# A minibinder against a Sessilibacter corallicola glutaredoxin

A cysteine, the first of a CxxC motif, sits in a loop just ahead of a helix in this glutaredoxin family protein from Sessilibacter corallicola. A 72-residue minibinder lays its strands beside it. The structures and binding effects described here, however believable, are all computed rather than measured.

Target: MSGNKQLILFTTVGCTLCNKAKIELWPVLSEFGLTLVEYDIIDSEVLTPLLATRIPAIALNSNLLDAHYLDDLVDSLPVNQSSELTPETPKIPPQLAEQMMCWPFATADVSAWIKSLKSL

Starting binder: GNYIIIFEKEKKGLFKAFVYDKNKPEPPKYQVLIFVHKGRIWPKPDDNPISPKVMRELAKEILKRRKELLNQ

This is the structural model for those sequences.
Amino acid sequence: MSGNKQLILFTTVGCTLCNKAKIELWPVLSEFGLTLVEYDIIDSEVLTPLLATRIPAIALNSNLLDAHYLDDLVDSLPVNQSSELTPETPKIPPQLAEQMMCWPFATADVSAWIKSLKSL
Amino acid sequence: GNYIIIFEKEKKGLFKAFVYDKNKPEPPKYQVLIFVHKGRIWPKPDDNPISPKVMRELAKEILKRRKELLNQ
Repeated sequence: MSGNKQLILFTTVGCTLCNKAKIELWPVLSEFGLTLVEYDIIDSEVLTPLLATRIPAIALNSNLLDAHYLDDLVDSLPVNQSSELTPETPKIPPQLAEQMMCWPFATADVSAWIKSLKSL
Repeated sequence: GNYIIIFEKEKKGLFKAFVYDKNKPEPPKYQVLIFVHKGRIWPKPDDNPISPKVMRELAKEILKRRKELLNQ
């Protein structure tokens, strides 16, 4: 019984694609007994630059909402030296990328993704 | 150019840009999320893919209004 398990949707206010994502996620929530937790990335100094160009994105690992966990992840990344001259899309840490599925996705894609994570 | 761009504040650190075609002003042709964080501004298209030409016009408007956007 996994009635307290959470599916995290990384979103922000006014995100039209994030609303479309929720439509695709609804049947997955029922299939796996998941509770949707919507997290506005603007509330995280770490996640905003990493996910601004990637929302809507989903994950099962609630540690991604933990500031200490995120600080440890970011500290392991190479430091960009010229951030103000060329606003580049920040690279996502592999440890974060492997825990996430980013838009676009459909219901079946998400269902298969969750099944693959549980079989590991 | 051929577009009118309107910025609306959604919350601290976030605006939404509405891009209207002057020849068909309603509804907006593009909607773009504008993230503002630690002196940097990232546009993210939110609805339809944006051509490079329109993205360049948006970038020029962002630069023109940079002080306004950063002073949210």

That cysteine is the target's C15, at the end of a loop running from T12 and followed by the helical T16, L17 and K20. The binder's L14, K16, L33, D46 and D47 meet this region. Its K11 and F35 reach the target's I42, while H37, W42 and K44 lie along the target stretch from E45 to I55. Each round mutates the binder template, the best design so far.

## Round 1: L33M

L33M weakens predicted binding. The template's L33 rests against target T12 and C15, whereas the methionine variant cannot be placed with confidence. Both side chains are hydrophobic, so leucine's compact, branched shape may be what matters.

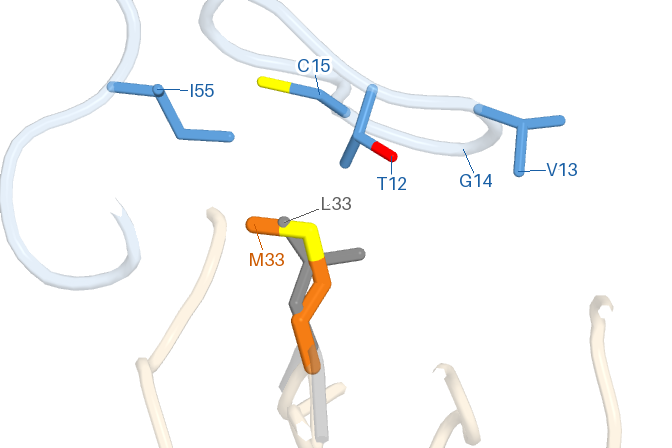
L33M near target T12, V13, G14 and C15, with the old side chain gray, the new one orange and target residues blue. Dashes in these pictures mark polar contacts in a single prediction; some don't hold up in repeat predictions, and the text doesn't count them.

## Round 2: L14T and L33Y

With L14T and L33Y, predicted binding is weaker. The leucines cover target T12, V13 and C15 between them, and the variant has no reliable pose. Threonine offers less nonpolar surface and tyrosine needs more room, but either could be responsible.

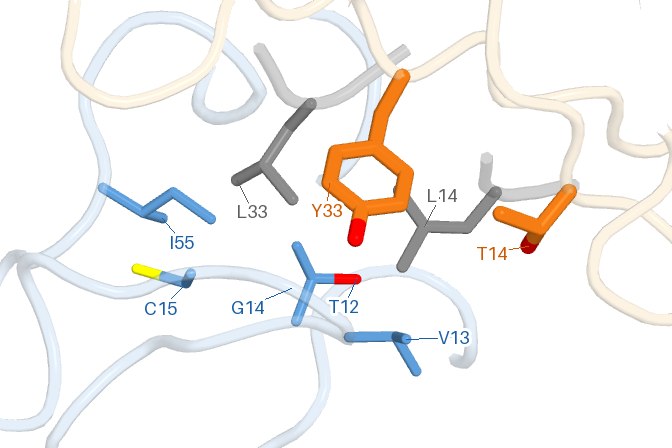
L33Y and L14T beside target T12, V13 and C15.

## Round 3: K11Y and R40L

Predicted binding falls with K11Y and R40L. Binder K11 lies across target V13 and I42 and pairs with D40 and D43, while R40 touches P87 and hydrogen-bonds to the E88 backbone. Neither replacement is charged, which may matter, though the variant's placement is uncertain.

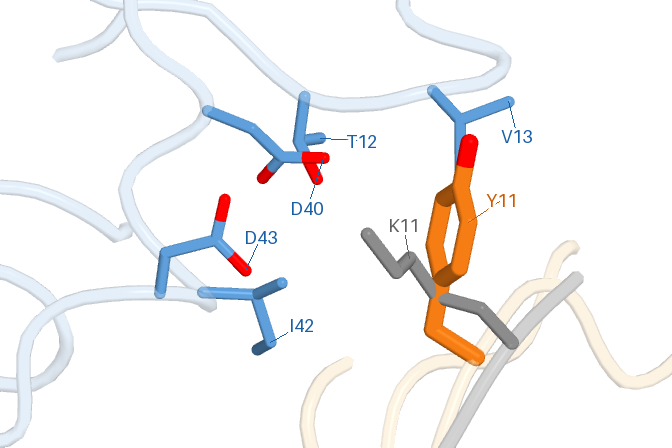
K11Y, laid onto the earlier pose, near target V13, D40, I42 and D43.

## Round 4: R40Y, K44I and D46V

R40Y, K44I and D46V together give weaker predicted binding. The original residues hydrogen-bond to the target backbone: R40 at E88, K44 at I55, and D46 at T16 and L17. Isoleucine and valine side chains cannot form such bonds, but no dependable pose emerges and the blame cannot be divided.

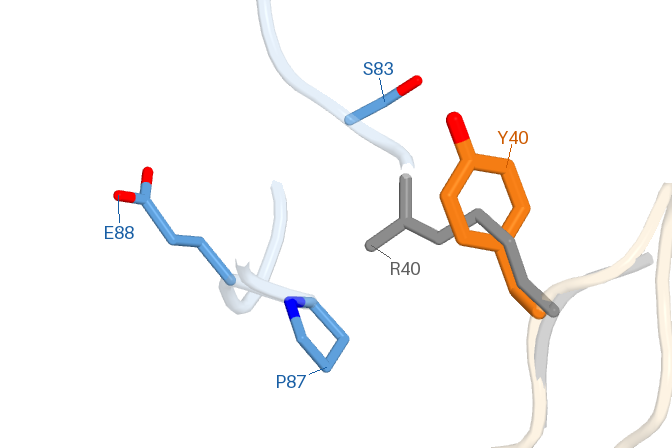
R40Y, laid onto the earlier pose, near target S83, P87 and E88.

## Round 5: K16R

For K16R, predicted binding is weaker. The binder's lysine hydrogen-bonds to target T16 and the G14 backbone, and with arginine the complex is no longer confidently modelled. Charge is conserved, so the size or geometry of the tip probably counts.

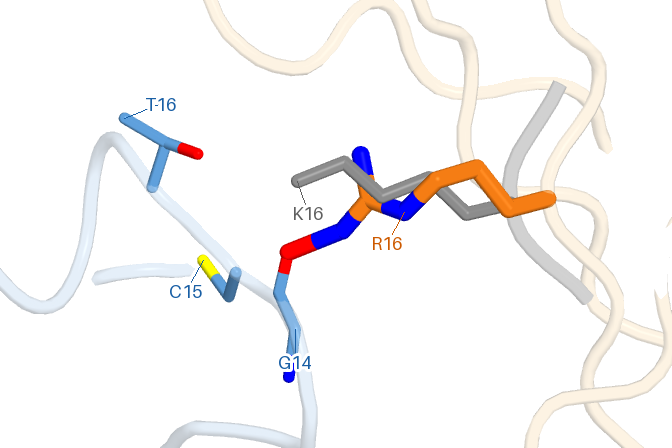
K16R beside target G14, C15 and T16.

## Round 6: L33V and H37V

Combining L33V with H37V weakens predicted binding. Valine may be too short to reach target T12 and C15 as L33 does, and it cannot reproduce the hydrogen bond to E45 from H37, which also leans on T48 and P49. The pose is too uncertain to check either idea.

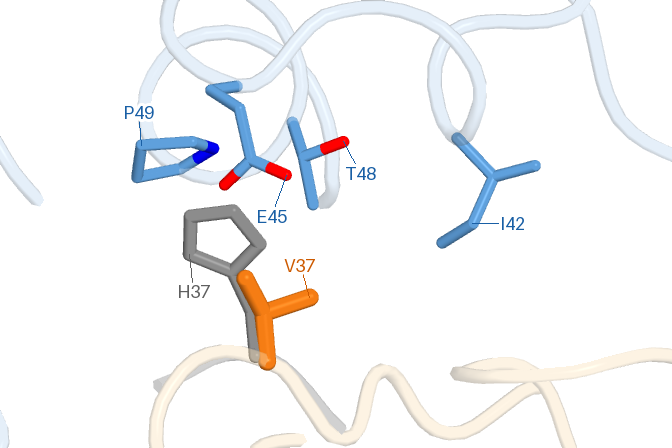
H37V, laid onto the earlier pose, near target E45, T48 and P49.

## Round 7: L33H and R40H

L33H with R40H also leaves predicted binding weaker. A polar ring replaces the leucine on target T12 and C15, and a shorter residue replaces the arginine reaching E88. There is no trustworthy pose, and the effects cannot be separated.

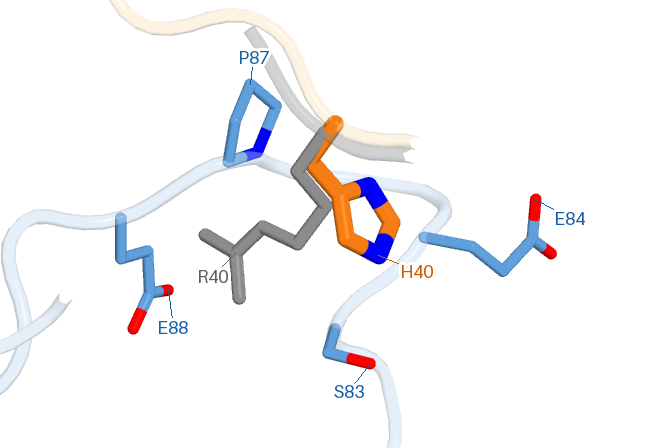
R40H, laid onto the earlier pose, near target P87 and E88.

## Round 8: D46V

On its own, D46V weakens predicted binding. Binder D46 sits against target C15 and T16, hydrogen-bonding to the T16 side chain and the backbone of T16 and L17. This looks like a carboxylate capping the free amides at the start of a helix. Valine cannot do that, which may be why no convincing pose remains.

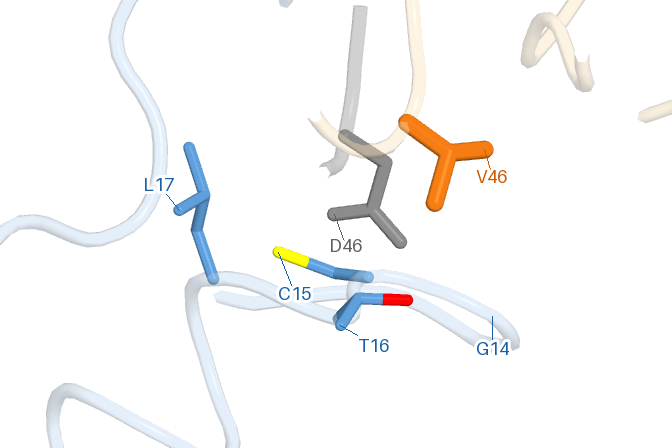
D46V beside target C15, T16 and L17.

## Round 9: K16M

Predicted binding is weaker with K16M. Methionine is long and flexible like lysine but lacks the amine that bonds to target G14 and T16, and the variant's position is unresolved. Taken with K16R, this suggests that neither length nor charge alone is enough.

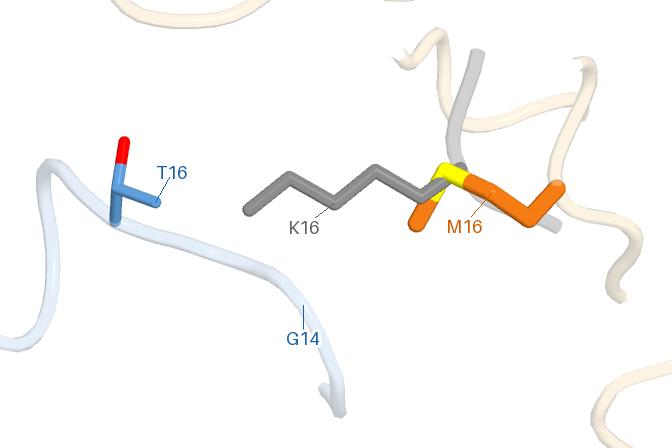
K16M beside target G14 and T16.

## Round 10: E10L

E10L strengthens predicted binding. The glutamate, on the binder's first strand, only grazes target V13 and G14, whereas leucine settles against V13. A nonpolar neighbour plausibly suits that valine better than a carboxylate does. L10 enters the template.

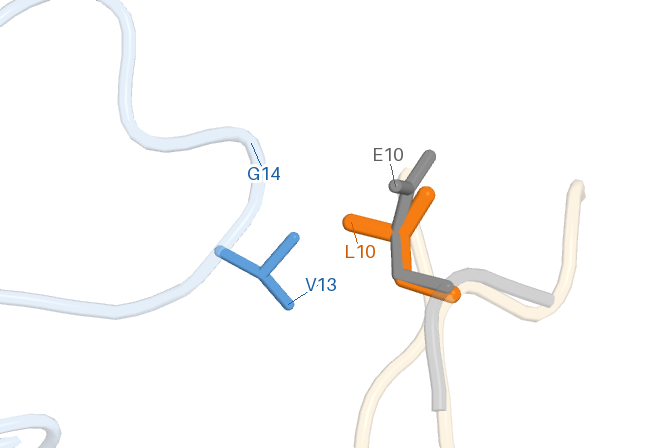
E10L beside target V13 and G14.

## Round 11: R40K, W42Y and L63I

With R40K, W42Y and L63I, predicted binding is stronger. In this template R40 has no stable contact, and K40 finds the backbone of target N80. Binder W42 touches target P49 and T53, while Y42 lies against P49, A52 and P87, a nonpolar surface suited to a ring. I63, on the binder's helix, reaches target L85, which L63 does not hold.

Binder H37 loses its hydrogen bond to target E45. No single mutation can take the credit, and all three are carried forward.

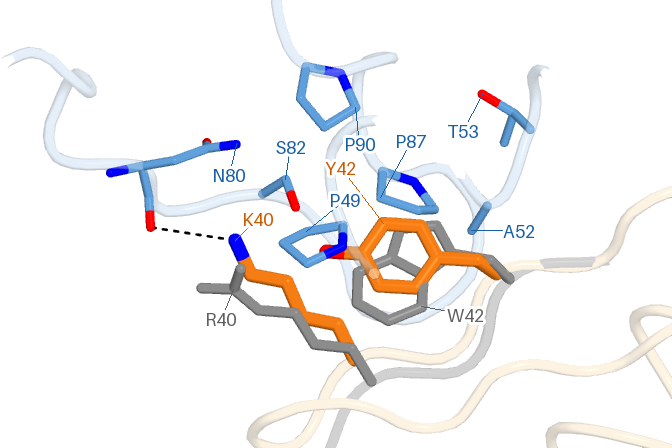
W42Y and R40K near target P49, A52, T53, N80 and P87.

## Round 12: K24M and R66L

K24M and R66L make predicted binding stronger. Binder position 24, in a loop, has no lasting target contact before or after, and R66L gives up packing and a salt bridge with target E84. Elsewhere, binder F35 gains target T48 and K44 gains packing on I55, while I63 leaves L85. The mutated residues' contacts do not explain the gain. Both mutations join the template.

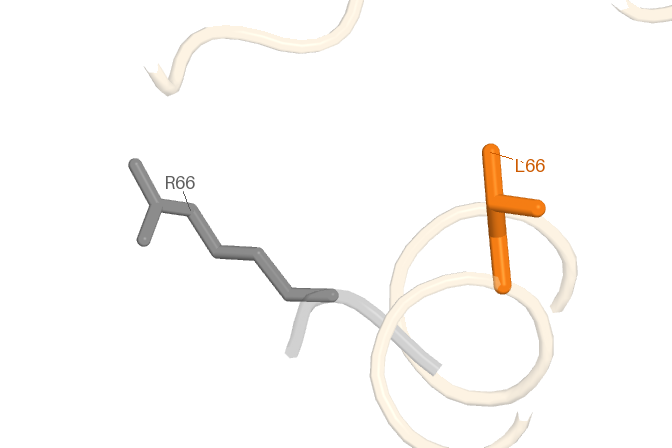
R66L, with the old binder laid onto the new pose and no target residue close enough to draw.

## Round 13: H37W and L66R

Predicted binding is much weaker with H37W and L66R. In the current template, H37 hydrogen-bonds to the backbone of target E45; tryptophan keeps T48 and P49 but loses E45 altogether. The restored R66 finds no steady partner. Binder Y42 gains target T53, but F35 slips from T48, and K44 and D47 lose their packing on I55 and T16, respectively.

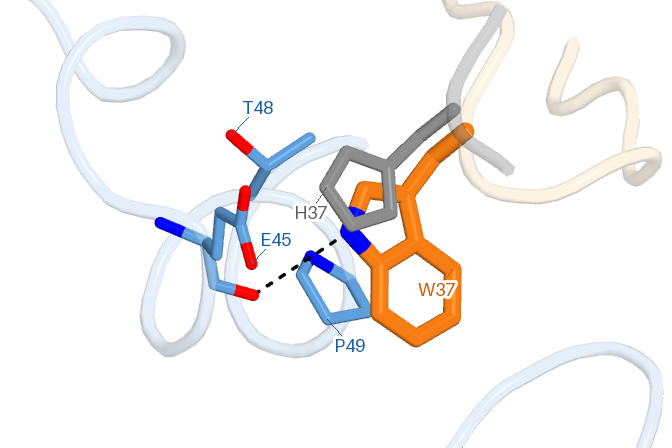
H37W beside target E45, T48 and P49.

## Round 14: H37W

H37W alone weakens predicted binding. Again the indole touches target T48 and P49 without engaging E45, suggesting that histidine's smaller ring places its hydrogen bond better. The loss is milder than in round 13, so L66R appears to add a cost there, for reasons its own contacts do not reveal.

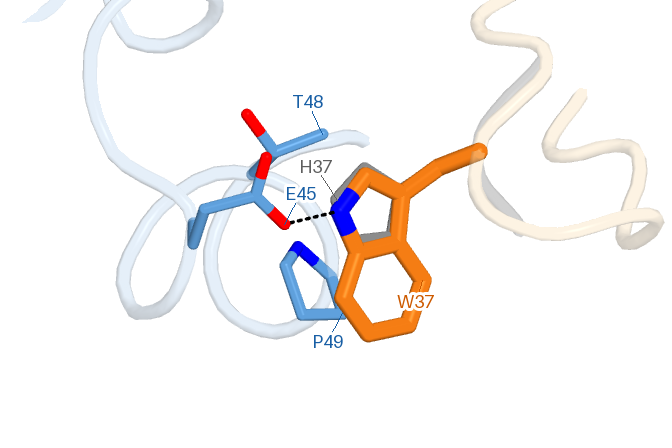
H37W as a single mutation, near target E45, T48 and P49.

## Round 15: L33Y, Y42R and R56L

L33Y, Y42R and R56L weaken predicted binding sharply. They replace the leucine on target T12 and C15, put a charge where Y42 meets P49, A52 and P90, and remove an arginine that only brushes E88. The first two seem the likelier causes, but the variant has no credible pose and none is isolated.

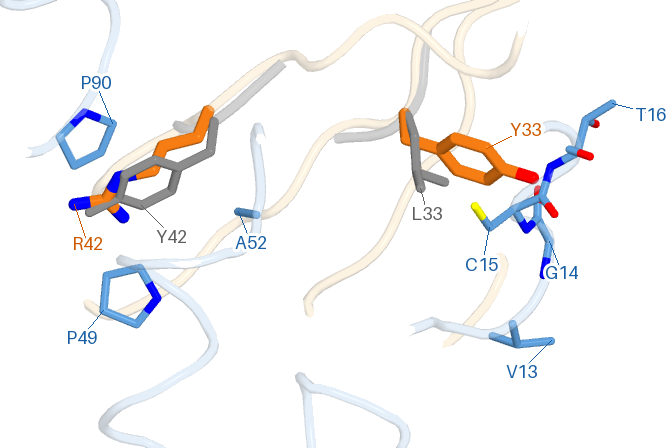
L33Y and Y42R, laid onto the earlier pose, near target C15, P49, A52 and P90.

## Round 16: L10F and L14Y

With L10F and L14Y, predicted binding is far weaker. Both rings keep the leucines' contacts and add more: F10 reaches target G14, and Y14 reaches I42 and hydrogen-bonds to the V13 backbone. However, binder K11 swaps its salt bridge from target D40 to D43, and K44 loses both its packing and its hydrogen bond at I55. The added bulk may shift the binder at the expense of contacts elsewhere.

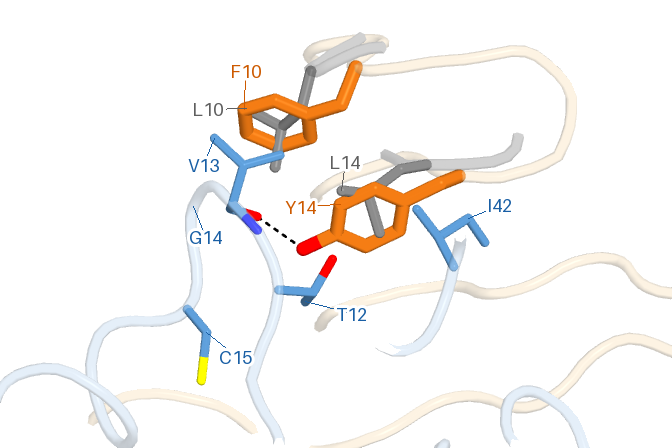
L14Y and L10F beside target T12, V13, G14 and I42.

## Round 17: D47E

D47E gives weaker predicted binding. Glutamate preserves the salt bridge with target K20 and adds a backbone hydrogen bond to it, but loses aspartate's packing on T16. The shorter acid probably fits more closely against this helix.

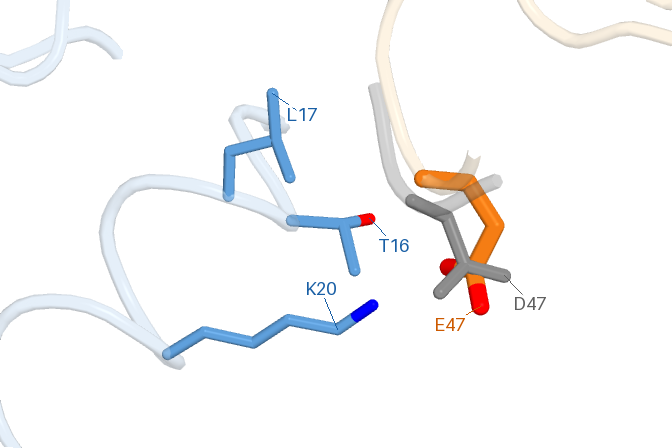
D47E beside target T16, L17 and K20.

## Round 18: K11M, G13H and L14R

Predicted binding weakens with K11M, G13H and L14R. M11 keeps target V13 but loses I42 and the D40 salt bridge. R14 takes over both, stays on V13, and exchanges leucine's packing on T12 for a hydrogen bond. H13, like the glycine, hardly reaches I42, and binder F35 loses target T48. Moving the positive charge to position 14 apparently fails to compensate in this combination.

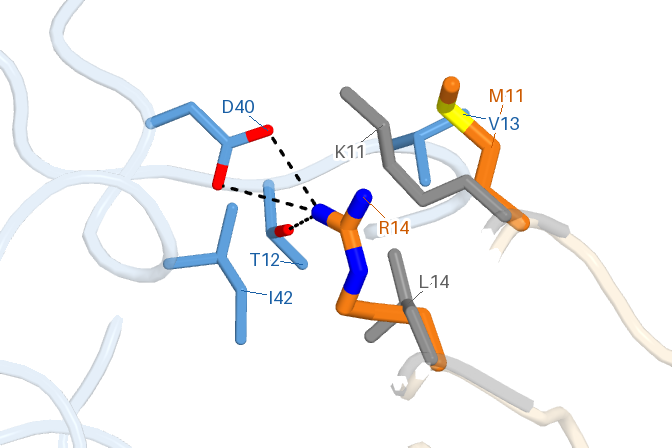
L14R and K11M near target T12, V13, D40 and I42.

## Round 19: K12L, L14N and D46Y

K12L, L14N and D46Y leave predicted binding much weaker. Binder K12 only skims target I42, but L14 covers T12 and V13, and D46 bonds to T16 and L17. Losing that carboxylate is a plausible cause, given D46V, although the other mutations may contribute and the variant cannot be reliably positioned.

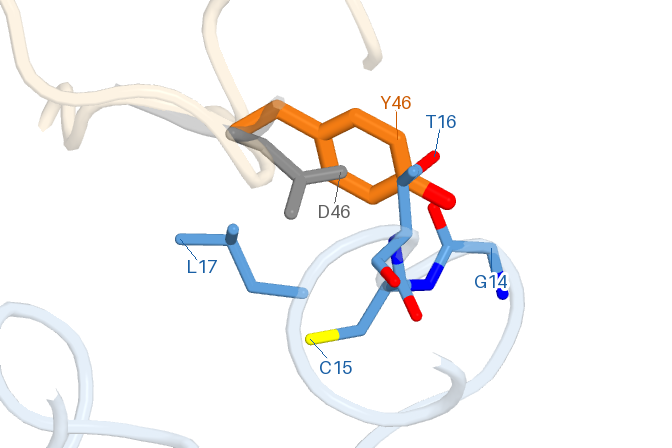
D46Y, laid onto the earlier pose, near target C15, T16 and L17.

## The resulting design

The best design is the round 12 template, carrying E10L, K24M, R40K, W42Y, L63I and R66L. Its predicted binding is far stronger than the starting binder's, and its interface is modelled with confidence.

Final binder: GNYIIIFEKLKKGLFKAFVYDKNMPEPPKYQVLIFVHKGKIYPKPDDNPISPKVMRELAKEIIKRLKELLNQ

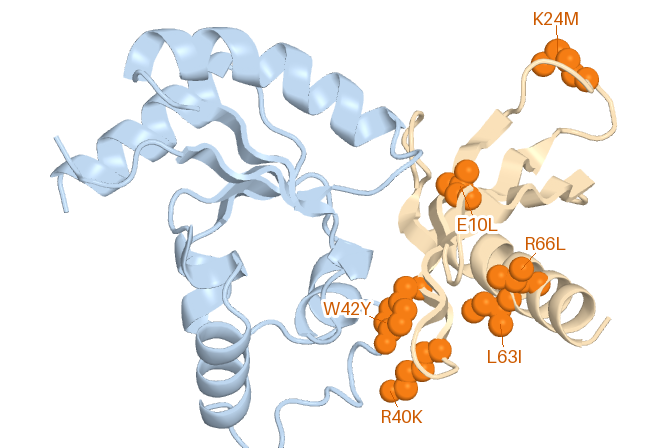
The final complex, with the target pale blue, the binder pale orange and side chains that differ from the start as orange spheres.

## What this target wants

Around the target's T12 to C15 loop, the predictions favor leucines at binder positions 10, 14 and 33, although position 14 is only ever changed alongside others. At the start of the adjoining helix they favor precise polar partners: K16 for target G14 and T16, D46 for the backbone of T16 and L17, and the short acid D47 for K20.

Further along, the favored design uses H37 to bond to the target's E45 backbone and Y42 to cover P49, A52 and P90. Its K11 pairs with target D40 and its K44 bonds to the I55 backbone, though neither lysine is tested alone. Binder F35, never mutated, lies against target T12, I41, T48, A52 and I55. The residues at binder positions 24, 40, 63 and 66 make no steady contact in the final model, so they say little about the chemistry this surface prefers.

The predictions argue against adding aromatic bulk at positions 10 and 14 together, placing tryptophan at 37, or removing the polar tips of K16 and D46. Even conservative swaps such as L33M, K16R and D47E weaken predicted binding, so side-chain shape seems to matter here as well as charge and hydrophobicity.